Side-chain swaps in a minibinder designed against an acidobacterial ferredoxin

The target was a ferredoxin family protein from Acidobacteriota, possibly a single domain of it: MTESEIVRDGFPWFPTIDYDVCISDLDCVNFCPHEVFEWDKDTGRPLVARPDNCVPGCDSCAQLCHEKAISFPSKEEFRQAMRRLRAEARNASPSPGIS

The starting design was an 85-residue minibinder: SSVYEEMEAIREIAKKYPAISERAERLLREMERAVREGDAKEFMRAAEELFAISLLHLPDEDMDEVMDRFNRMFNEFFRMLLANQ

The predicted pose of the binder on its target:
């Protein structure tokens, strides 16, 4: 696995949509350059279709959402996931290229 | 702060670690070009790779700072893109 694949696979960073607040506009679908969101014609709502495409540390879609319908993991959750992944990577790959 | 200031701070951290410094410098140059061109897809691709090598190779203290720098960097980048629309 590449380093990016290891992090993406083991580091849970992706948006969650609060559909009680969401007005089902297309801003998030049109904004994200990594196509994390998709328009669902059947429900008329945006979907988090490709959560693994979300780049860790990026929450710009949440900053742009004036309804505040999009949330990301808390800083503490992010820090805990970071520590877990780093510990697993150090134990699982003693070979050169990881220090 | 600006996108460039955040990238510079990440560069200074990465320079301390010979195991990643050349890779980090290459990725930061790609990100700088993507900023100049307004190429969000390329910016995010290079940023994801830079985050991964940082997470796997930096000590916890420096990675804590890098996490904050990445978040600000993304927000500054997209603010700049939208301001230019």
């Amino acid at each position: 696995m590449t380093e990016s694949e290891i992090v993406r696979d083991g580091f849970p960073w992706f948006p969650t949509i609060d559909y009680d607040v969401c007005i089902s506009d297309l801003d998030c679908v049109n904004f994200c350059p990594h196509e994390v969101f998709e328009w669902d014609k059947d429900t008329g709502r945006p979907l988090v279709a490709r959560p693994d495409n979300c780049v860790p540390g990026c929450d710009s879609c949440a900053q742009l959402c004036h309804e505040k319908a999009i949330s990301f993991p808390s800083k503490e959750e992010f820090r805990q996931a970071m520590r877990r992944l780093r510990a697993e990577a150090r134990n699982a790959s003693p070979s050169p290229g990881i220090s | 702060s600006s996108v460039y200031e955040e990238m510079e701070a990440i560069r200074e951290i990465a320079k301390k670690y010979p195991a990643i410094s050349e890779r980090a410098e290459r990725l930061l140059r790609e990100m700088e070009r993507a900023v100049r061109e307004g190429d969000a897809k390329e910016f995010m691709r290079a940023a994801e790779e830079l985050f991964a090598i940082s997470l796997l190779h930096l000590p916890d203290e420096d990675m804590d700072e890098v996490m904050d720098r990445f978040n600000r960097m993304f927000n500054e980048f997209f603010r700049m893109l939208l301001a230019n629309q």

The site on the target included an N-terminal helix bearing E3, V7 and R8, loops bearing F31, P33, H34 and V55 to C58, a helical stretch around S60, and a basic helix bearing K75, F78, M82 and R86. The binder met it mainly with its third and fourth helices. Every structure and binding outcome described here was predicted by computation, and none was measured. Each mutant was built from the best design so far and compared with it.

The first mutant was L56F/N75E. Binder L56, in helix 3, lay against target E3 and V7, and binder N75, in helix 4, hydrogen-bonded to target S60. Computed binding stayed about level, and the swaps were not kept. The phenylalanine added contacts with target I6, L85 and A89, while the glutamate lost the hydrogen bond and only grazed target Q63. Gain and loss may have cancelled, or neither may have mattered much.

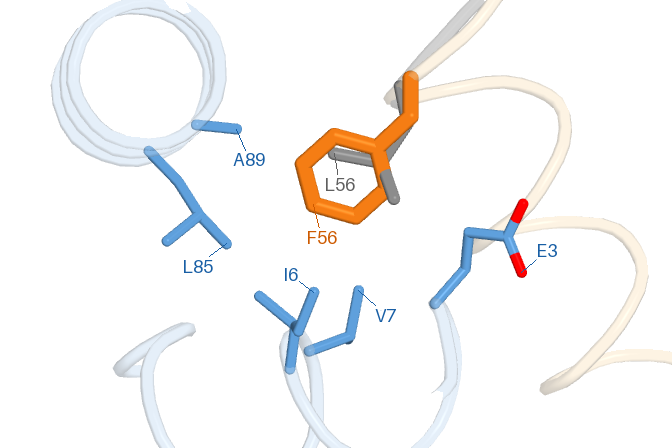
Close-up of L56F with target E3, I6, V7, L85 and A89, showing the old side chain in gray, the new one in orange and the target residues in blue. Each close-up shows one of several predicted models, with close polar atoms joined by dashes; the text goes by what most predictions agree on, which may be fewer bonds.

P59E altered the binder's loop between helices 3 and 4, where the proline just brushed target R86. The swap was predicted to be harmless but brought no gain. The glutamate was equally marginal and formed no salt bridge, which suggested that an acid gains little merely by being near an arginine.

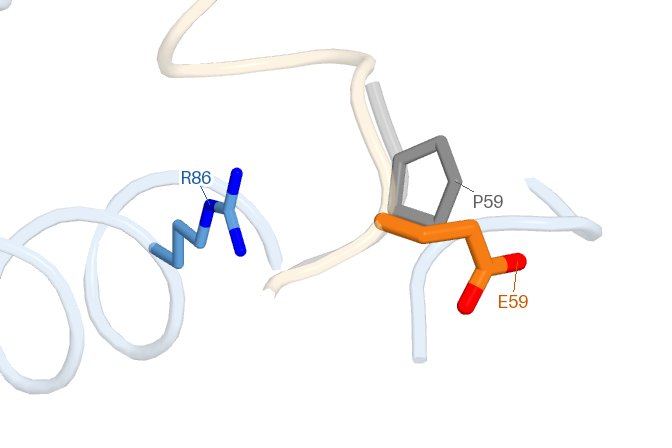
Close-up of P59E with target R86.

D60N removed the charge from a residue at the start of binder helix 4 that formed a salt bridge with target R86. Computed binding hardly moved. The asparagine hydrogen-bonded to R86 and rested against target R83, so a neutral polar group was apparently an adequate partner for these arginines.

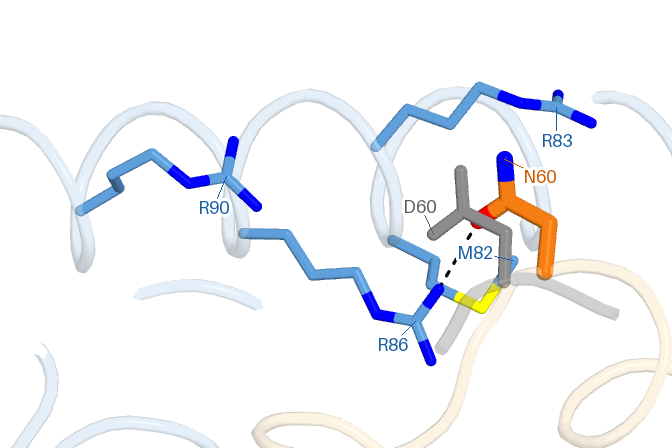
Close-up of D60N with target M82, R83, R86 and R90.

L55E/F78I changed two hydrophobic residues of the binder. L55, in helix 3, touched target V7, F11 and M82 and made a backbone hydrogen bond to R86, while F78, in helix 4, lay against target F31, P33 and S60. The pair left computed binding much as it was. The glutamate lost F11 but kept the other contacts and added a salt bridge to R86, and the isoleucine lost P33. The new ion pair may have made up for the reduced packing.

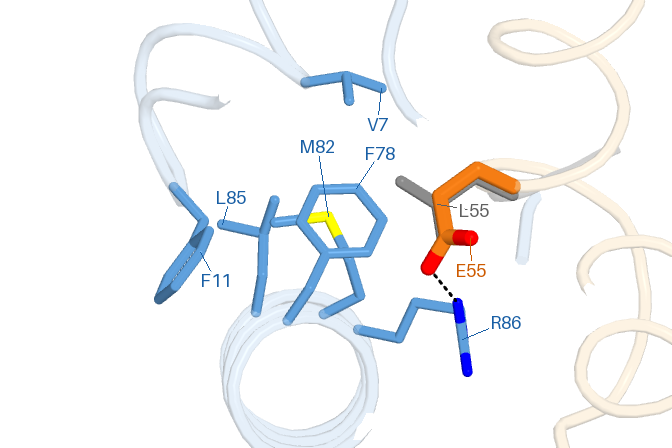
Close-up of L55E with target V7, F11, F78, M82, L85 and R86.

In binder helix 4, N71 hydrogen-bonded to target D59 and to the backbone of G57. Lengthening it, in N71Q, made no real difference to computed binding. The glutamine simply rested on G57 without either bond, perhaps showing that those bonds had been worth little more than bonds to water.

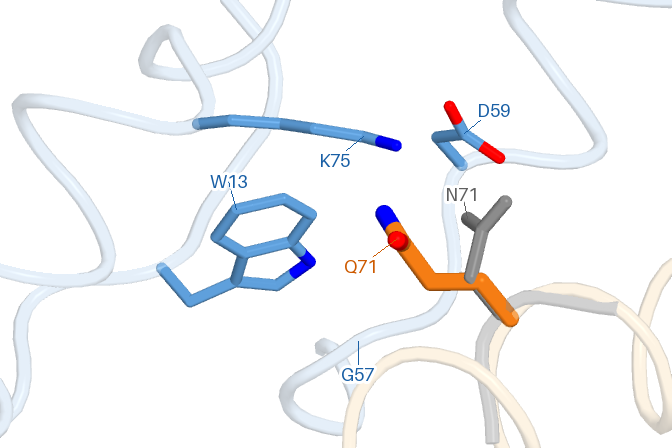
Close-up of N71Q with target W13, G57, D59 and K75.

A40P/A52I replaced two alanines in binder helix 3, the former touching target P33 and the latter target E3, S4 and V7. Together the swaps were predicted to be neutral. Both new residues kept the same partners, so the extra bulk seemed to be accommodated without reaching any new part of the target.

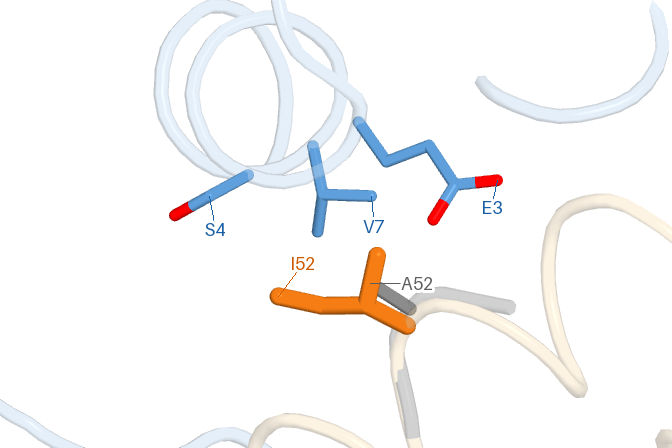
Close-up of A52I with target E3, S4 and V7.

L56W put a still larger ring in place of the binder leucine that lay on target E3 and V7. Computed binding was again essentially unchanged. The tryptophan gave up both partners and touched target A89 instead, suggesting room for a large hydrophobic group to settle in more than one way.

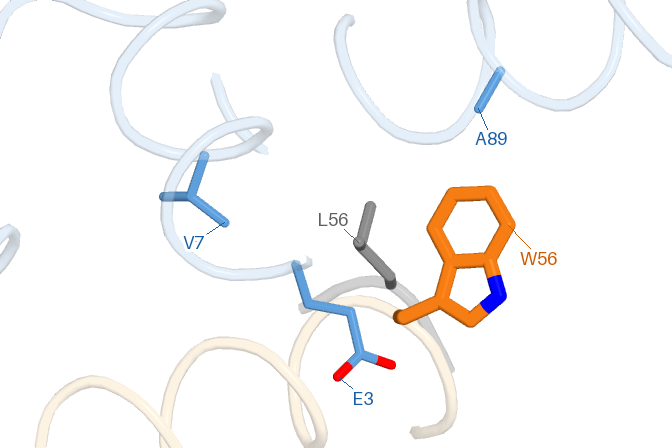
Close-up of L56W with target E3, V7 and A89.

Binder E48, in helix 3, formed a salt bridge with target R8 and touched V55. The shortening swap E48D was predicted to be harmless, with no advantage. Aspartate preserved both interactions, so the exact length of the acid appeared unimportant.

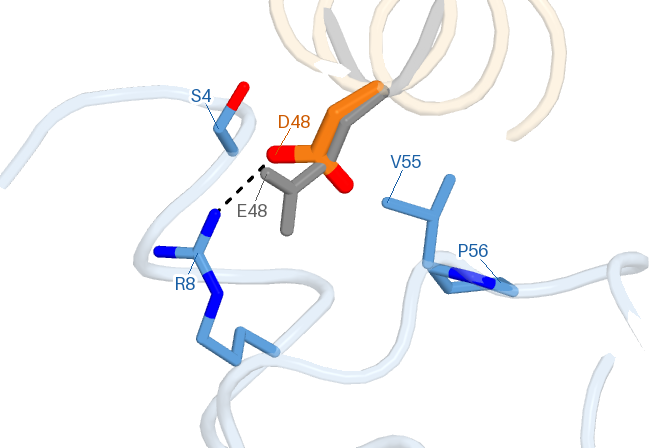
Close-up of E48D with target S4, R8, V55 and P56.

K41L/P59D involved two peripheral binder residues: K41, in helix 3, skimmed target P33 and H34, and P59 skimmed target R86. Computed binding went neither up nor down appreciably. The leucine settled against P33, probably too small a gain to register, and the aspartate engaged R86 no better than glutamate had.

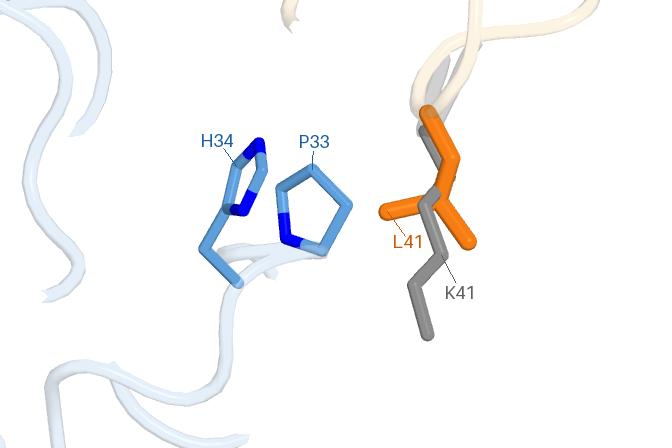
Close-up of K41L with target P33 and H34.

L82D placed a charge near the end of binder helix 4, where the leucine touched target L64. The swap proved neutral in the prediction. The aspartate made no lasting contact with the target, which implied that this hydrophobic contact at the edge of the site was dispensable.

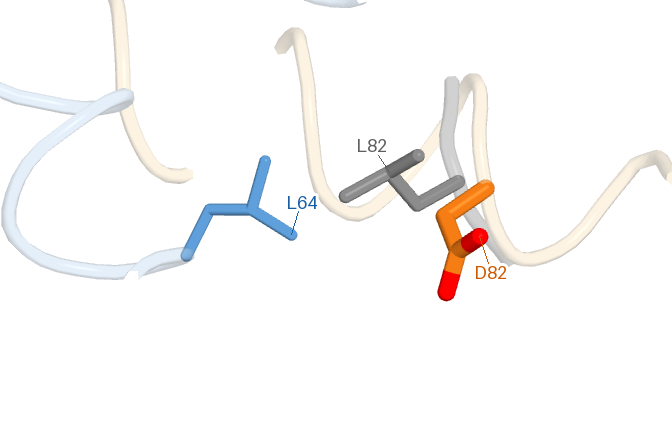
Close-up of L82D with target L64.

F51L took an aromatic ring out of the middle of binder helix 3, where it touched target V7, F11, P56 and F78. Computed binding went up by a large margin, and this mutant replaced the starting sequence as the best design so far. The leucine itself only grazed target P56 and G57, but other binder residues shifted: K41 met target P33, L56 reached target I6, and L55 left target V7 and F11 for target F78. The leucine's own contacts did not explain the gain. One possibility is that the ring had been too bulky to let the helix seat well.

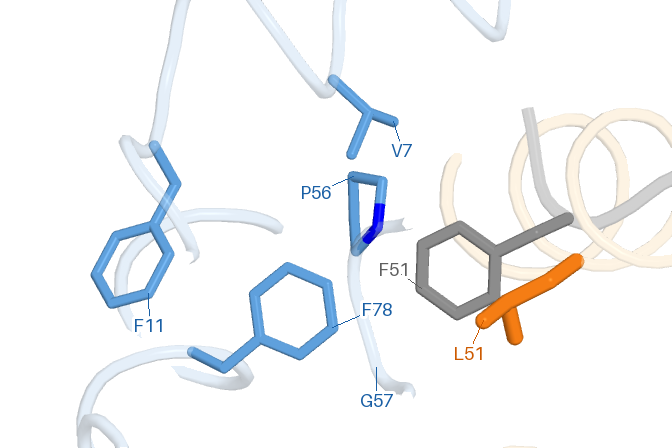
Close-up of F51L with target V7, F11, P56, G57 and F78.

E48L/E49D was made on this new background. Binder E48 now lay against target S4, V55 and P56 while still pairing with R8, and its neighbor E49 only brushed S4. The combination was predicted to be harmful. The leucine touched the same residues but could not form the salt bridge, and the aspartate gained a hydrogen bond to S4. Binder K41 and L82 also lost their contacts with target P33 and L64, respectively. Leaving R8 without its acid was a likely cause, although the two swaps were not separated.

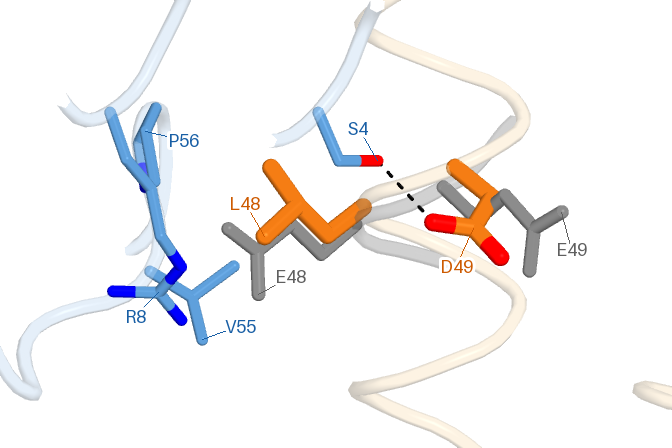
Close-up of E48L and E49D with target S4, R8, V55 and P56.

E48R/F74Y reversed the charge facing target R8 and added a hydroxyl to binder F74, which lay in helix 4 against target G57 and C58. Computed binding went down. The arginine hydrogen-bonded to the backbone of target N53 and no longer engaged R8, and the tyrosine touched target V55 and C58. The same K41 and L82 contacts disappeared, as did a salt bridge from binder D68 to target K75. Either swap could have contributed, but the results with aspartate, leucine and arginine were all consistent with a need for an acid at position 48.

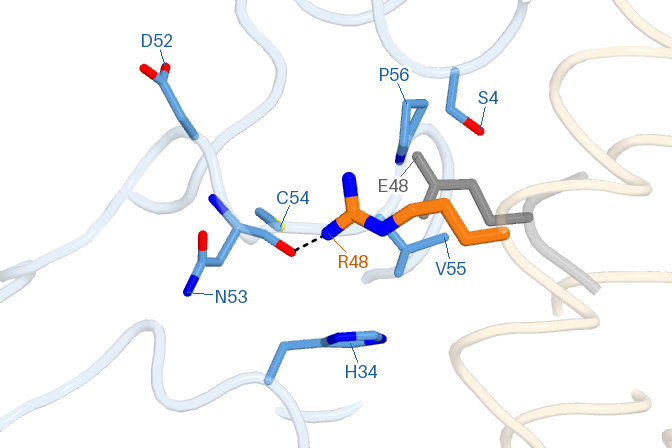
Close-up of E48R with target S4, H34, D52, N53, C54, V55 and P56.

In L56E/L58M, the first binder leucine had been nestled among target E3, I6, V7 and L85, and the second, in the loop, bonded to target R86 through its backbone. Computed binding fell steeply. The methionine kept the backbone bond, whereas the glutamate touched only E3, and the salt bridge from binder R23 to target E3 was lost. Since tryptophan had shed contacts here without penalty, the likelier problem was a negative charge placed on a hydrophobic patch beside another acid. A contribution from L58M could not be excluded.

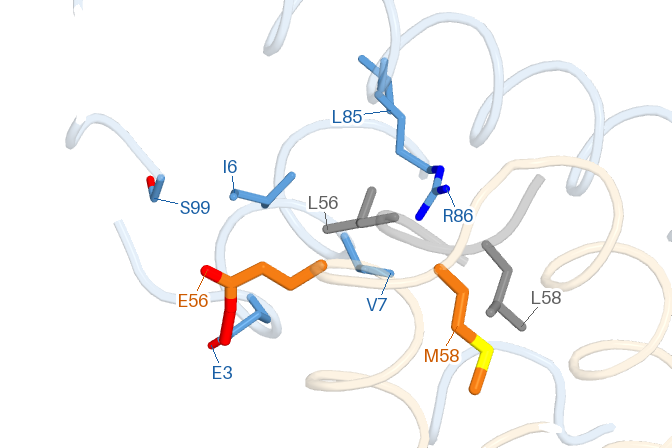
Close-up of L56E and L58M with target E3, I6, V7, L85, R86 and S99.

D64Y/F74Y put two tyrosines into binder helix 4, where D64 formed salt bridges with target R79 and R83 and F74 touched target G57 and C58. This pair had no clear effect on computed binding. Y64 lay against R79, and binder D68 picked up a salt bridge to that arginine, possibly compensating for those lost. Y74 kept the contacts of the phenylalanine, and its apparent tolerance here pointed to E48R as the source of the earlier decline.

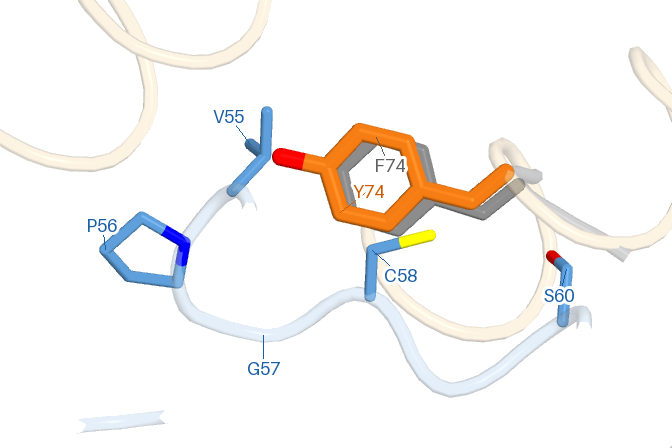
Close-up of F74Y with target V55, P56, G57, C58 and S60.

D60N was then repeated on the F51L background, in which the binder aspartate paired with both target R83 and R86. As before, computed binding held steady. The asparagine retained only a hydrogen bond to R86, further evidence that a charge was not needed at this position.

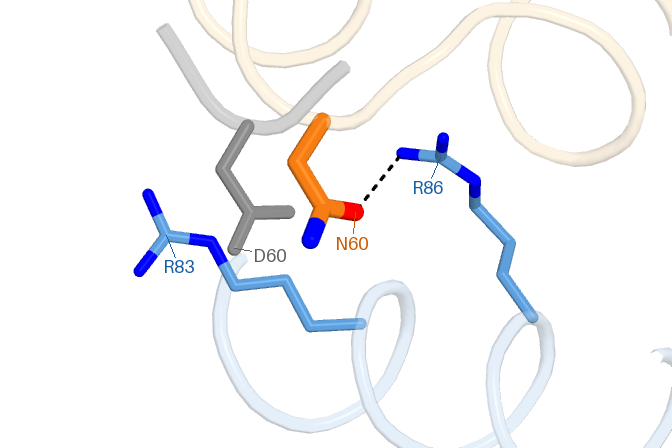
Close-up of D60N with target R83 and R86.

N75Q lengthened the binder side chain that hydrogen-bonded to target S60. The prediction was for little change. The glutamine made only glancing contact with target S60 and Q63, so, as with glutamate, the hydrogen bond seemed to be lost at little cost.

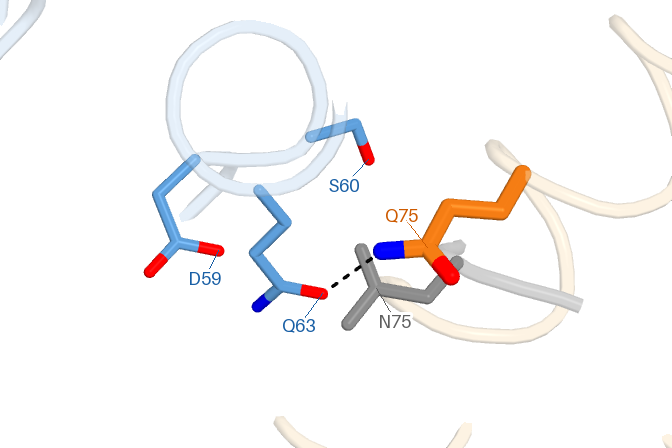
Close-up of N75Q with target D59, S60 and Q63.

D60N/M63Q combined the swap of the aspartate that paired with target R83 and R86 with one a turn further along binder helix 4, where M63 lay among target R79, R83 and R86. The pair was predicted to be helpful and became the best design so far. N60 touched R83 and hydrogen-bonded to R86, and Q63 hydrogen-bonded to R83. An amide can accept hydrogen bonds from arginine and may have suited this polar surface better than methionine. Because D60N alone had been neutral, M63Q was implicated, though it may have needed the asparagine beside it.

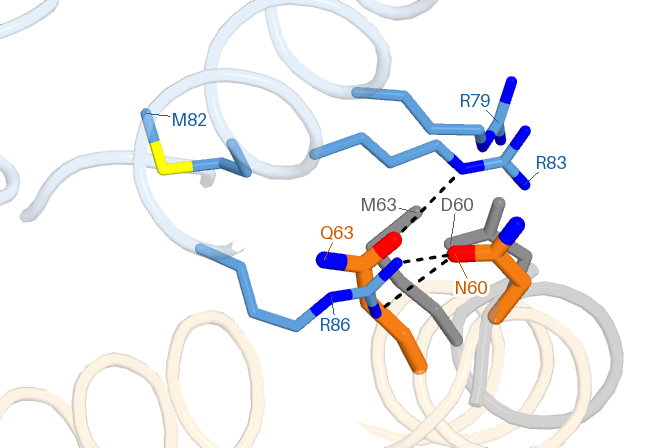
Close-up of M63Q and D60N with target R79, M82, R83 and R86.

L55A trimmed the binder leucine that now lay against target F78 and M82. Computed binding dropped, and the swap was discarded. The alanine still touched M82 and made a backbone hydrogen bond to target R86, but it no longer reached target F78, which binder L51 contacted instead. The bond from binder Q63 to target R83 was also lost. As glutamate had been tolerated in an earlier background, the position probably needed a side chain long enough to fill the space, though not necessarily leucine.

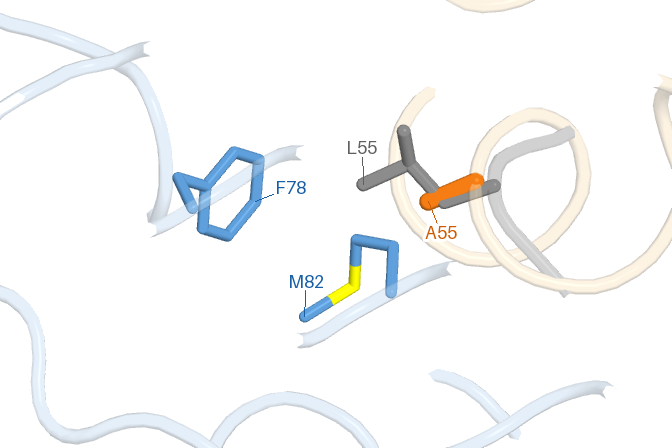
Close-up of L55A with target F78 and M82.

The best design overall was F51L/D60N/M63Q. Its computed binding was far above that of the starting design, and its interface was predicted with confidence.

Its sequence was: SSVYEEMEAIREIAKKYPAISERAERLLREMERAVREGDAKEFMRAAEELLAISLLHLPNEDQDEVMDRFNRMFNEFFRMLLANQ

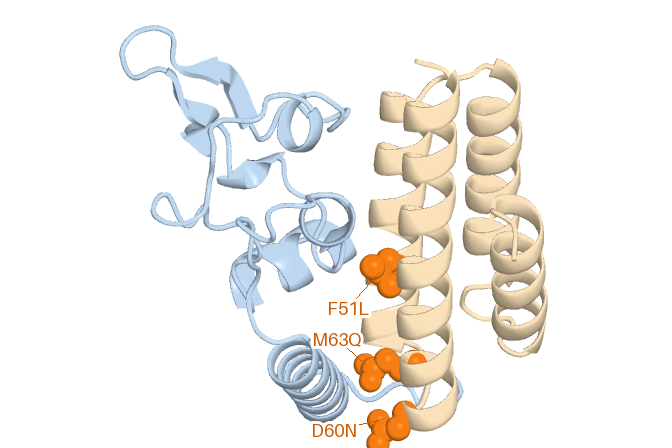
The whole final complex, with the target in pale blue, the binder in pale orange and the side chains that differ from the start as orange spheres.

Taken together, the predictions favored a binder whose third helix carried the interface through positions 48, 51, 55 and 56. They favored an acid at 48 to meet target R8, leucine over phenylalanine at 51, a side chain larger than alanine at 55 to cover target F78 and M82, and a hydrophobic residue at 56 near target I6 and V7. On the fourth helix, they favored the neutral amides N60 and Q63 together against target R83 and R86. The swaps tried at binder positions 40, 41, 52, 59, 71, 75 and 82 made little predicted difference. The choices to avoid were the aromatic ring at 51, alanine at 55 and, on the less direct evidence of double mutants, a hydrophobic or basic residue at 48 and an acid at 56 beside target E3.